# Side-chain changes in a minibinder against MntR

This site on the Flavobacteriaceae transcriptional regulator MntR posed a mixed chemical problem. Its helices presented aromatic and leucine side chains among charged residues, while an adjoining loop offered polar backbone groups. A binder had to cover the nonpolar surface while leaving the polar groups either paired or in water.

Target sequence: MFTLSEENYLKAIYHLELDSDKGISTNAIAEQLETKASSVSDMIKKLSDKKVVVYKKYKGVKLTDLGKKTAANIVRKHRLWEVFLVEKLNFSWDEVHDVAEQLEHIKSPKLINQLDALLGFPTHDPHGDPIPDKNGNLKTIDKSLLSTLSKNESGVCIGVDDSSSEFLRFLDKKGITLGNKITVLEKEDFDDSLSILIEGKQLSISNKIANNLYIKKI

Starting minibinder, 92 residues: QLRSSRAFLEYIIFDLRVFDVNDGESDLFVEYIISLLKALVKGIRGKDDKSAKAAFKDLYKKYFEKNPEFKSFFSDTQKSEIRKEYKKYFEQ

Structure prediction before any mutation:
Amino acid sequence: MFTLSEENYLKAIYHLELDSDKGISTNAIAEQLETKASSVSDMIKKLSDKKVVVYKKYKGVKLTDLGKKTAANIVRKHRLWEVFLVEKLNFSWDEVHDVAEQLEHIKSPKLINQLDALLGFPTHDPHGDPIPDKNGNLKTIDKSLLSTLSKNESGVCIGVDDSSSEFLRFLDKKGITLGNKITVLEKEDFDDSLSILIEGKQLSISNKIANNLYIKKI
Amino acid sequence: QLRSSRAFLEYIIFDLRVFDVNDGESDLFVEYIISLLKALVKGIRGKDDKSAKAAFKDLYKKYFEKNPEFKSFFSDTQKSEIRKEYKKYFEQ
């Protein structure tokens, strides 16, 4: 069994491993969890004793197969609760993260499997992130960043790369939501910003925003 | 409308945390929680906080007053804290 703190570490390492083939530094973990390096070292030892991570000096931390399954299940719970909050309780997509973090530590597999069934076995959360199934498997979708589309190309917005509350509220203010069709009207050579057509209106968006929106090309 | 529904969710989260410390796999507890979640969803969909509140009261009585096996999962301290939390939302 894992404590709340141990589960938070496993989830952090899991997400960091998605971005790197190399071992994860203890400093990267400390930064992600906003904690002290000494606390990270103590926790990595505990997790290593539980055989969910391996630590090698000069190579960093990696999840074992057991660690990956454990972390994937925590992510599954988090994302299923997010779907429930948005789809059944009318939460906005910027409000759900903190509540889902409280709920992801509830350990009952029977409860979570019934929640999954109640929701119709969703494959993606309200931000467009994949939900691991009960075996830890992901269903991937062919997707591109909006910034990679050329003039006159179109796609449907299917996810975000930045799910921070500030970014999601900014998207809401601009009228950008999942399911919107976006057409690139123009690309500015100077700063790589885009002029787009969305919901019948023309918007200018920065390259930063375009690098955080996932599109399924039409 | 959403304020009342979110308050009911807070009660469910409280119960989940108390029970998860004791026994995460009880069929009775899962049955109870799923019934609360369904009642909450039905109340939101129908915009009917009175019906949801009545369902929560009925579920509390069924499990915490009328089911000795269910009650045995909790210490006296835990029962007292759950009762106090329940009163915040359902006895006014």

All complex structures were predicted, and effects on binding were read from their computed interface scores rather than measured.

At the start, the binder's first helix laid L9, I13 and L16 against target L89, F91, L103 and I106. A loop ran past target S108 and P109, and the second helix covered target W81, F84, L89 and L111. Each round altered the best design so far, called the reference, and was compared with it.

## Round 1: D to Y at position 20, G to T at position 24, V to Y at position 30

These changes together made predicted binding far weaker. In the reference, binder D20 on the first helix hydrogen-bonded to the backbone of target K107, and the loop backbone at binder G24 bonded to target S108. Binder V30 on the second helix lay against target K110 and L111. The variant could not be placed reliably. Crowding by the rings or loss of glycine's flexibility could have been responsible.

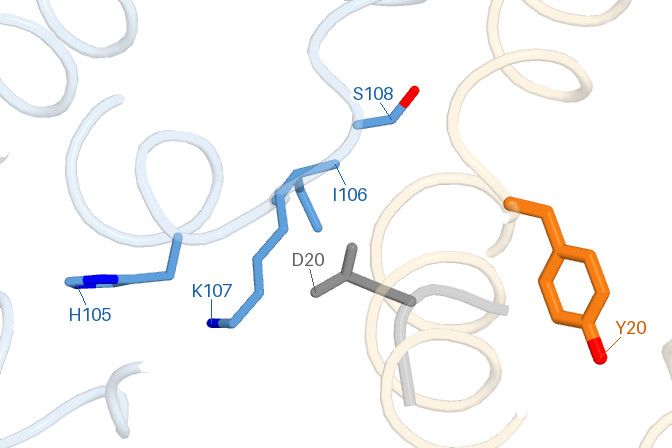
D to Y at binder position 20, with the old side chain gray, the new one orange, and target H105, I106, K107 and S108 blue. Throughout, dashed lines are the polar contacts of just the one model drawn; the text follows the consensus of the predictions, so the two can differ.

## Round 2: I to M at position 34

With methionine here, computed binding went down sharply. Binder I34 on the second helix had rested against target L111 and Q114, and the variant gave no trustworthy pose. Since both side chains are nonpolar, the result suggested that isoleucine's compact, branched shape mattered. The starting design remained the reference.

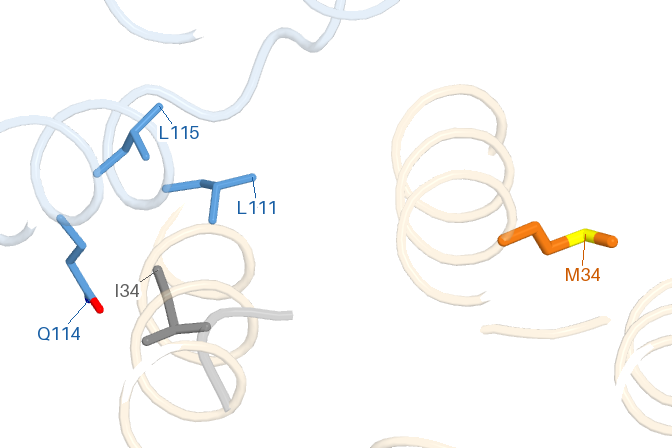
I to M at binder position 34, beside target L111, Q114 and L115.

## Round 3: S to T at position 5, D to N at position 20, L to A at position 40

This combination was superior by the score, and all three changes were carried forward. On the binder's first helix, S5 had made no consistent contact, whereas T5, with its extra methyl group, met target L89 and F91. Binder N20 kept aspartate's contacts with target I106 and the K107 backbone, and added a hydrogen bond to the backbone of target H105. An amide can donate as well as accept hydrogen bonds, which plausibly suited this loop.

On the second helix, binder A40 only grazed target L89, where leucine had packed. Elsewhere, binder L9 reached target L85, and binder R45 bonded to the backbone of target E87. No single change could be given the credit.

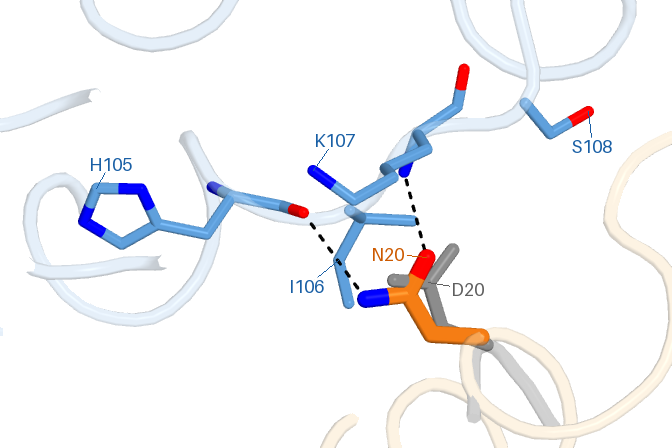
D to N at binder position 20, alongside target H105, I106, K107 and S108.

## Round 4: L to M at position 16, I to V at position 44, S to K at position 80

The predicted effect of this set was strongly negative. Binder L16 had sat against target W81 and I106, and binder I44 against target L89, while binder S80 on the fifth helix had no lasting contact. No dependable complex emerged. Disturbed nonpolar packing was a plausible cause, although the changes were not separated.

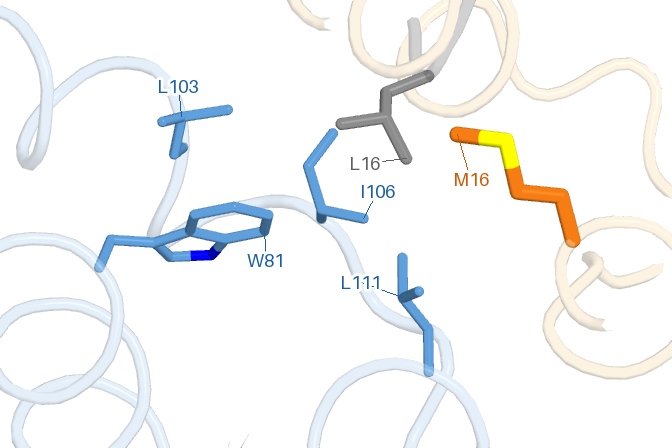
L to M at binder position 16, among target W81, L103, I106 and L111.

## Round 5: L to E at position 2, V to Y at position 30, L to F at position 37

Predicted binding was much weaker with these substitutions. Binder L2 had only brushed target E95, but binder V30 covered target K110 and L111, and binder L37 met target W81 and F84. Larger rings may have overfilled the second helix's contact face, though the variant's uncertain placement left this unconfirmed.

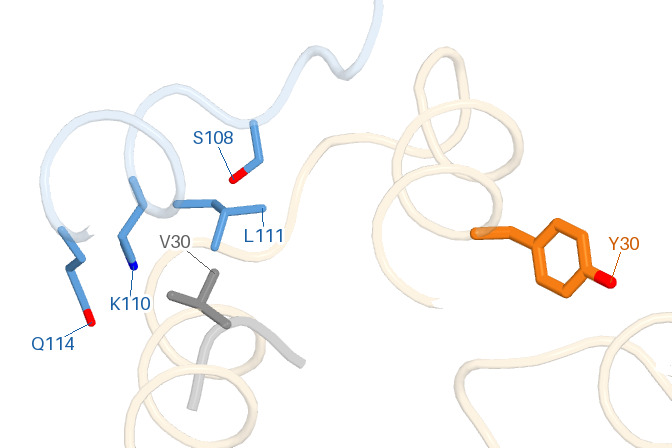
V to Y at binder position 30, near target S108, K110, L111 and Q114.

## Round 6: E to P at position 25

The proline variant was far inferior by the score. In the binder's loop, E25 had lain along target P109 and K110, whereas P25 touched target S108 instead. Binder D27 gained contact with target K110, and binder R45 approached the like charge of target K88. Proline removes both reach and negative charge and restricts the backbone, any of which might have hurt.

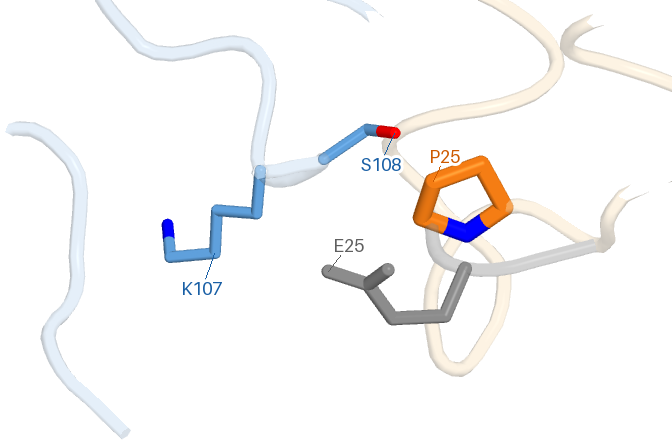
E to P at binder position 25, with target K107 and S108.

## Round 7: E to S at position 25

Serine also sent computed binding steeply down. No reliable pose showed what replaced glutamate's contacts with target P109 and K110. Because serine lacks proline's rigidity, the two results pointed toward the loss of glutamate itself as the shared problem.

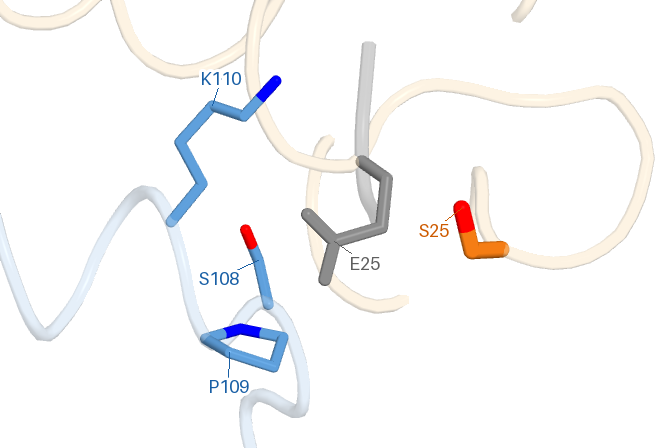
E to S at binder position 25, beside target S108, P109 and K110.

## Round 8: T to L at position 5, N to Y at position 20, V to A at position 41

Together these had a large negative predicted effect. Binder T5 had contacted target L89 and F91, binder N20 had bonded to the target's loop backbone, and binder V41 had met target F84 and K88. The new contacts were uncertain. Tyrosine at position 20 had now appeared in two poor variants, perhaps because it could not mimic a short polar side chain, but it was never tested alone.

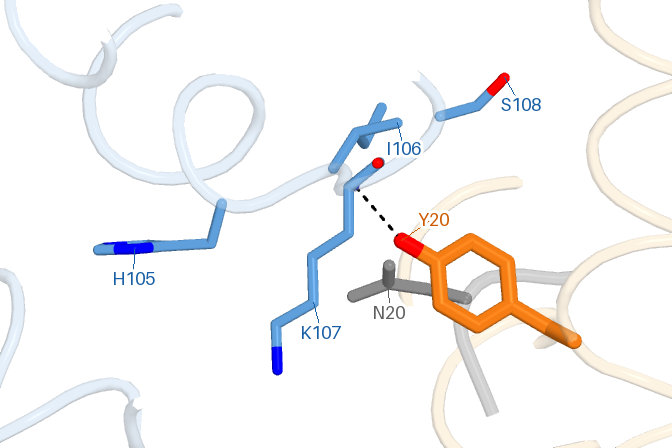
N to Y at binder position 20, with target H105, I106, K107 and S108.

## Round 9: I to L at position 13

Predicted binding was weaker with leucine. Both isomers reached from the first helix to target L103. Binder R6 gained a salt bridge to target E95, while binder E25 lost contact with target P109. The shifted branch point may have altered how the binder sat, but the local contacts did not explain the decline.

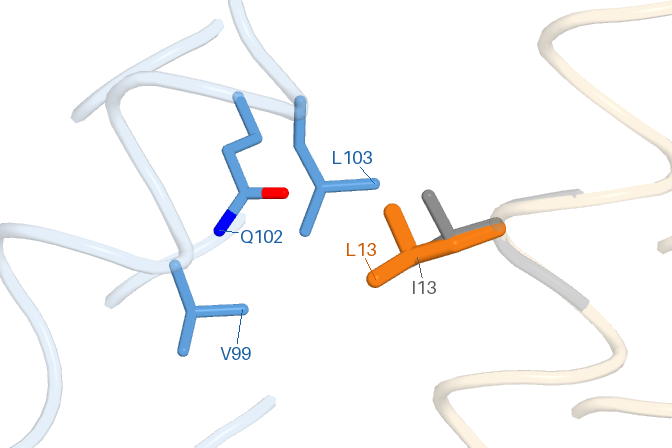
I to L at binder position 13, near target V99, Q102 and L103.

## Round 10: I to M at position 44

Methionine left computed binding essentially unchanged and was not kept. From the second helix, it retained isoleucine's contact with target L89 and extended to target N90. However, binder T5 lost target F91, and binder R45 gave up its bond to the target E87 backbone and neared target K88. Gains and losses may have cancelled.

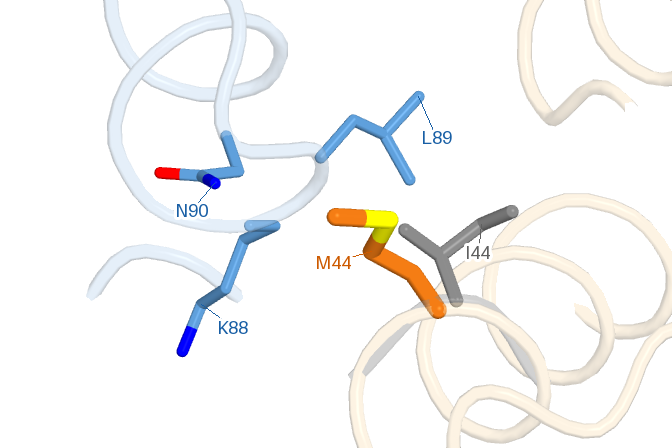
I to M at binder position 44, beside target K88, L89 and N90.

## Round 11: I to V at position 13, V to T at position 30, R to Q at position 45

This variant was greatly inferior by the score. Binder I13 had met target L103, binder V30 had met target K110 and L111, and binder R45 had bonded to the target E87 backbone. With no credible pose, the cause remained open. Valine shortened one nonpolar side chain, and threonine introduced a hydroxyl where burial could be costly.

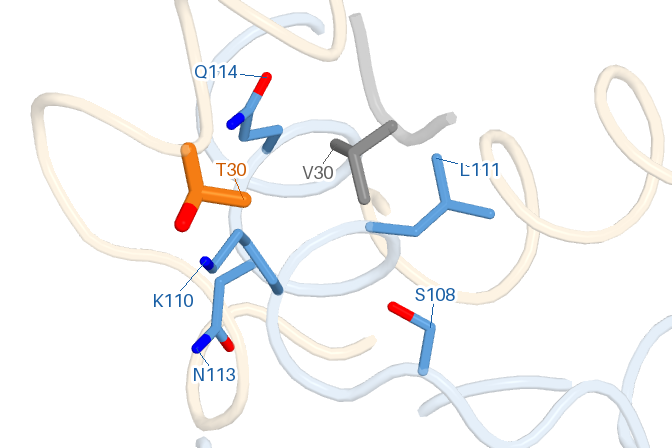
V to T at binder position 30, among target S108, K110, L111, N113 and Q114.

## Round 12: L to F at position 2, I to D at position 34, R to V at position 45

Computed binding went far down with this group. The changes affected a glancing contact with target E95, packing against target L111 and Q114, and the bond to the target E87 backbone, respectively. The variant's placement was unresolved. Aspartate was a reasonable suspect, since a charge is costly to bury against leucine and binder position 34 had already proved sensitive.

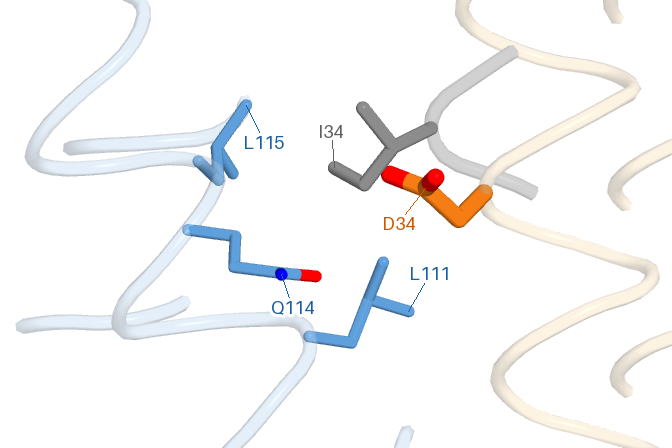
I to D at binder position 34, with target L111, Q114 and L115.

## Round 13: A to M at position 40

Methionine made predicted binding much weaker. Binder A40 had scarcely reached target L89, and the longer replacement yielded no well-defined complex. Leucine had been accommodated here in the starting design, so size alone seemed an insufficient explanation. Methionine's shape or flexibility may have mattered.

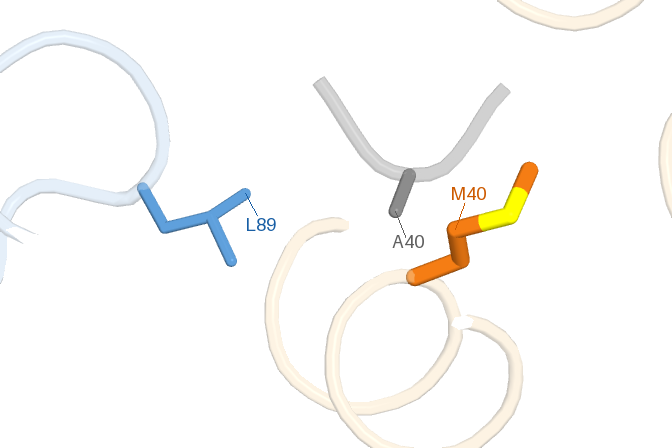
A to M at binder position 40, next to target L89.

## Round 14: V to A at position 41

The predicted effect of alanine was positive, and this variant became the reference. On the second helix, binder V41 had touched target F84 and K88, while A41 kept only the latter. Binder R45 lost its bond to the target E87 backbone and lay near target K88.

These contacts did not explain the gain. Alanine favors helices more than valine does, and its small size may have eased the fit. The same change had been part of round 8, showing how a poor combination can conceal a useful substitution.

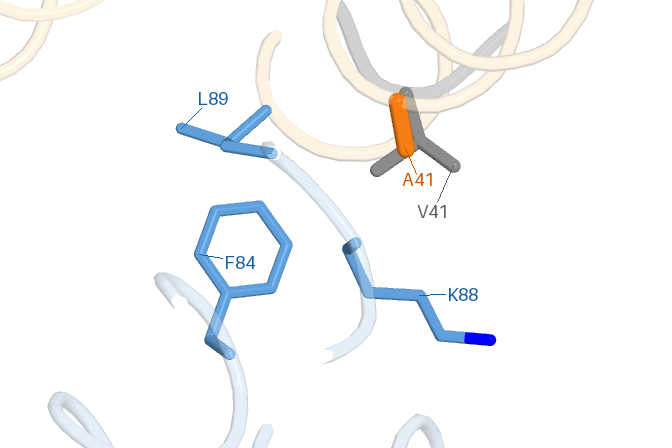
V to A at binder position 41, beside target F84, K88 and L89.

## Round 15: E to D at position 25

Predicted binding was far weaker with aspartate. In the new reference, binder E25 lay along target S108, P109 and K110, hydrogen-bonding to S108 and the K110 backbone. The variant could not be positioned with confidence. Aspartate preserved the charge but was a methylene shorter, suggesting that glutamate's reach mattered, in agreement with the proline and serine results.

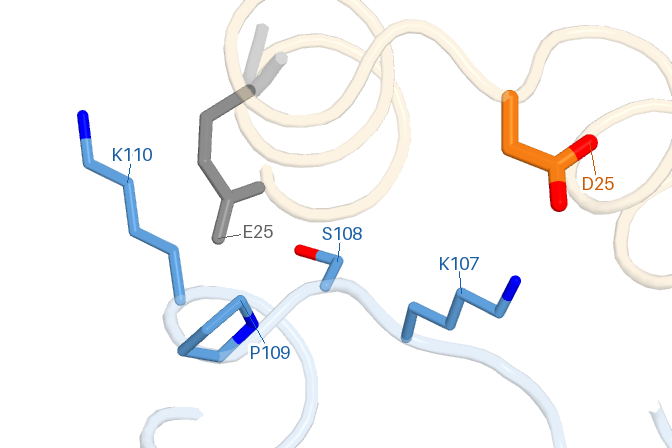
E to D at binder position 25, near target K107, S108, P109 and K110.

## The resulting design

The best design came from round 14. It carried S to T at position 5, D to N at position 20, L to A at position 40 and V to A at position 41. It was superior to the start by the score, and its interface was confidently predicted.

Final sequence: QLRSTRAFLEYIIFDLRVFNVNDGESDLFVEYIISLLKAAAKGIRGKDDKSAKAAFKDLYKKYFEKNPEFKSFFSDTQKSEIRKEYKKYFEQ

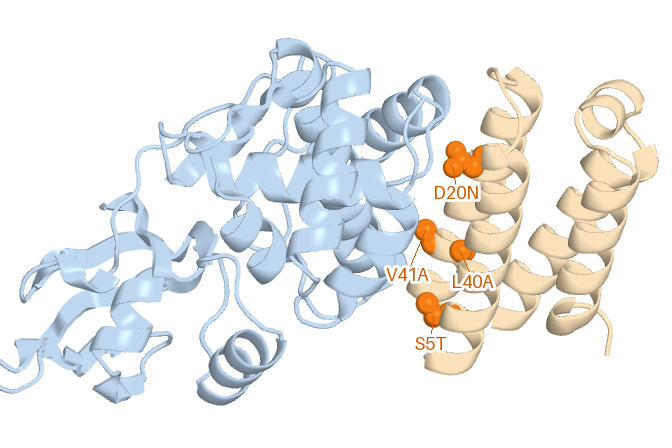
The final complex, with the target pale blue, the binder pale orange and side chains differing from the start as orange spheres.

## What this target wants from a binder

The predictions favored two largely nonpolar helical faces. On the first, binder L9, I13 and L16 covered target L85, F91, L103, W81 and I106. On the second, binder V30, I33 and I34 gathered around target L111, and binder L37 met target W81 and F84. Shape appeared important, since isoleucine was preferred over leucine at binder position 13 and over methionine at 34. Near target K88 and L89, the favored binder had threonine at 5 and alanine at 40 and 41, while 44 had accepted isoleucine or methionine.

Along the target's loop, the predictions favored polar side chains of suitable length. Binder E25 had the clearest support, while the backbone-bonding N20 was supported only as part of a combination. Binder R17 bonded to target Q102 and binder D27 paired with target K110, though neither was varied.

The predictions argued most directly against shortening binder E25 or placing methionine at 34 or 40. Aromatic rings at binder positions 20, 30 and 37, and polar groups at 30 and 34, also looked worth avoiding, although that evidence came only from combined changes.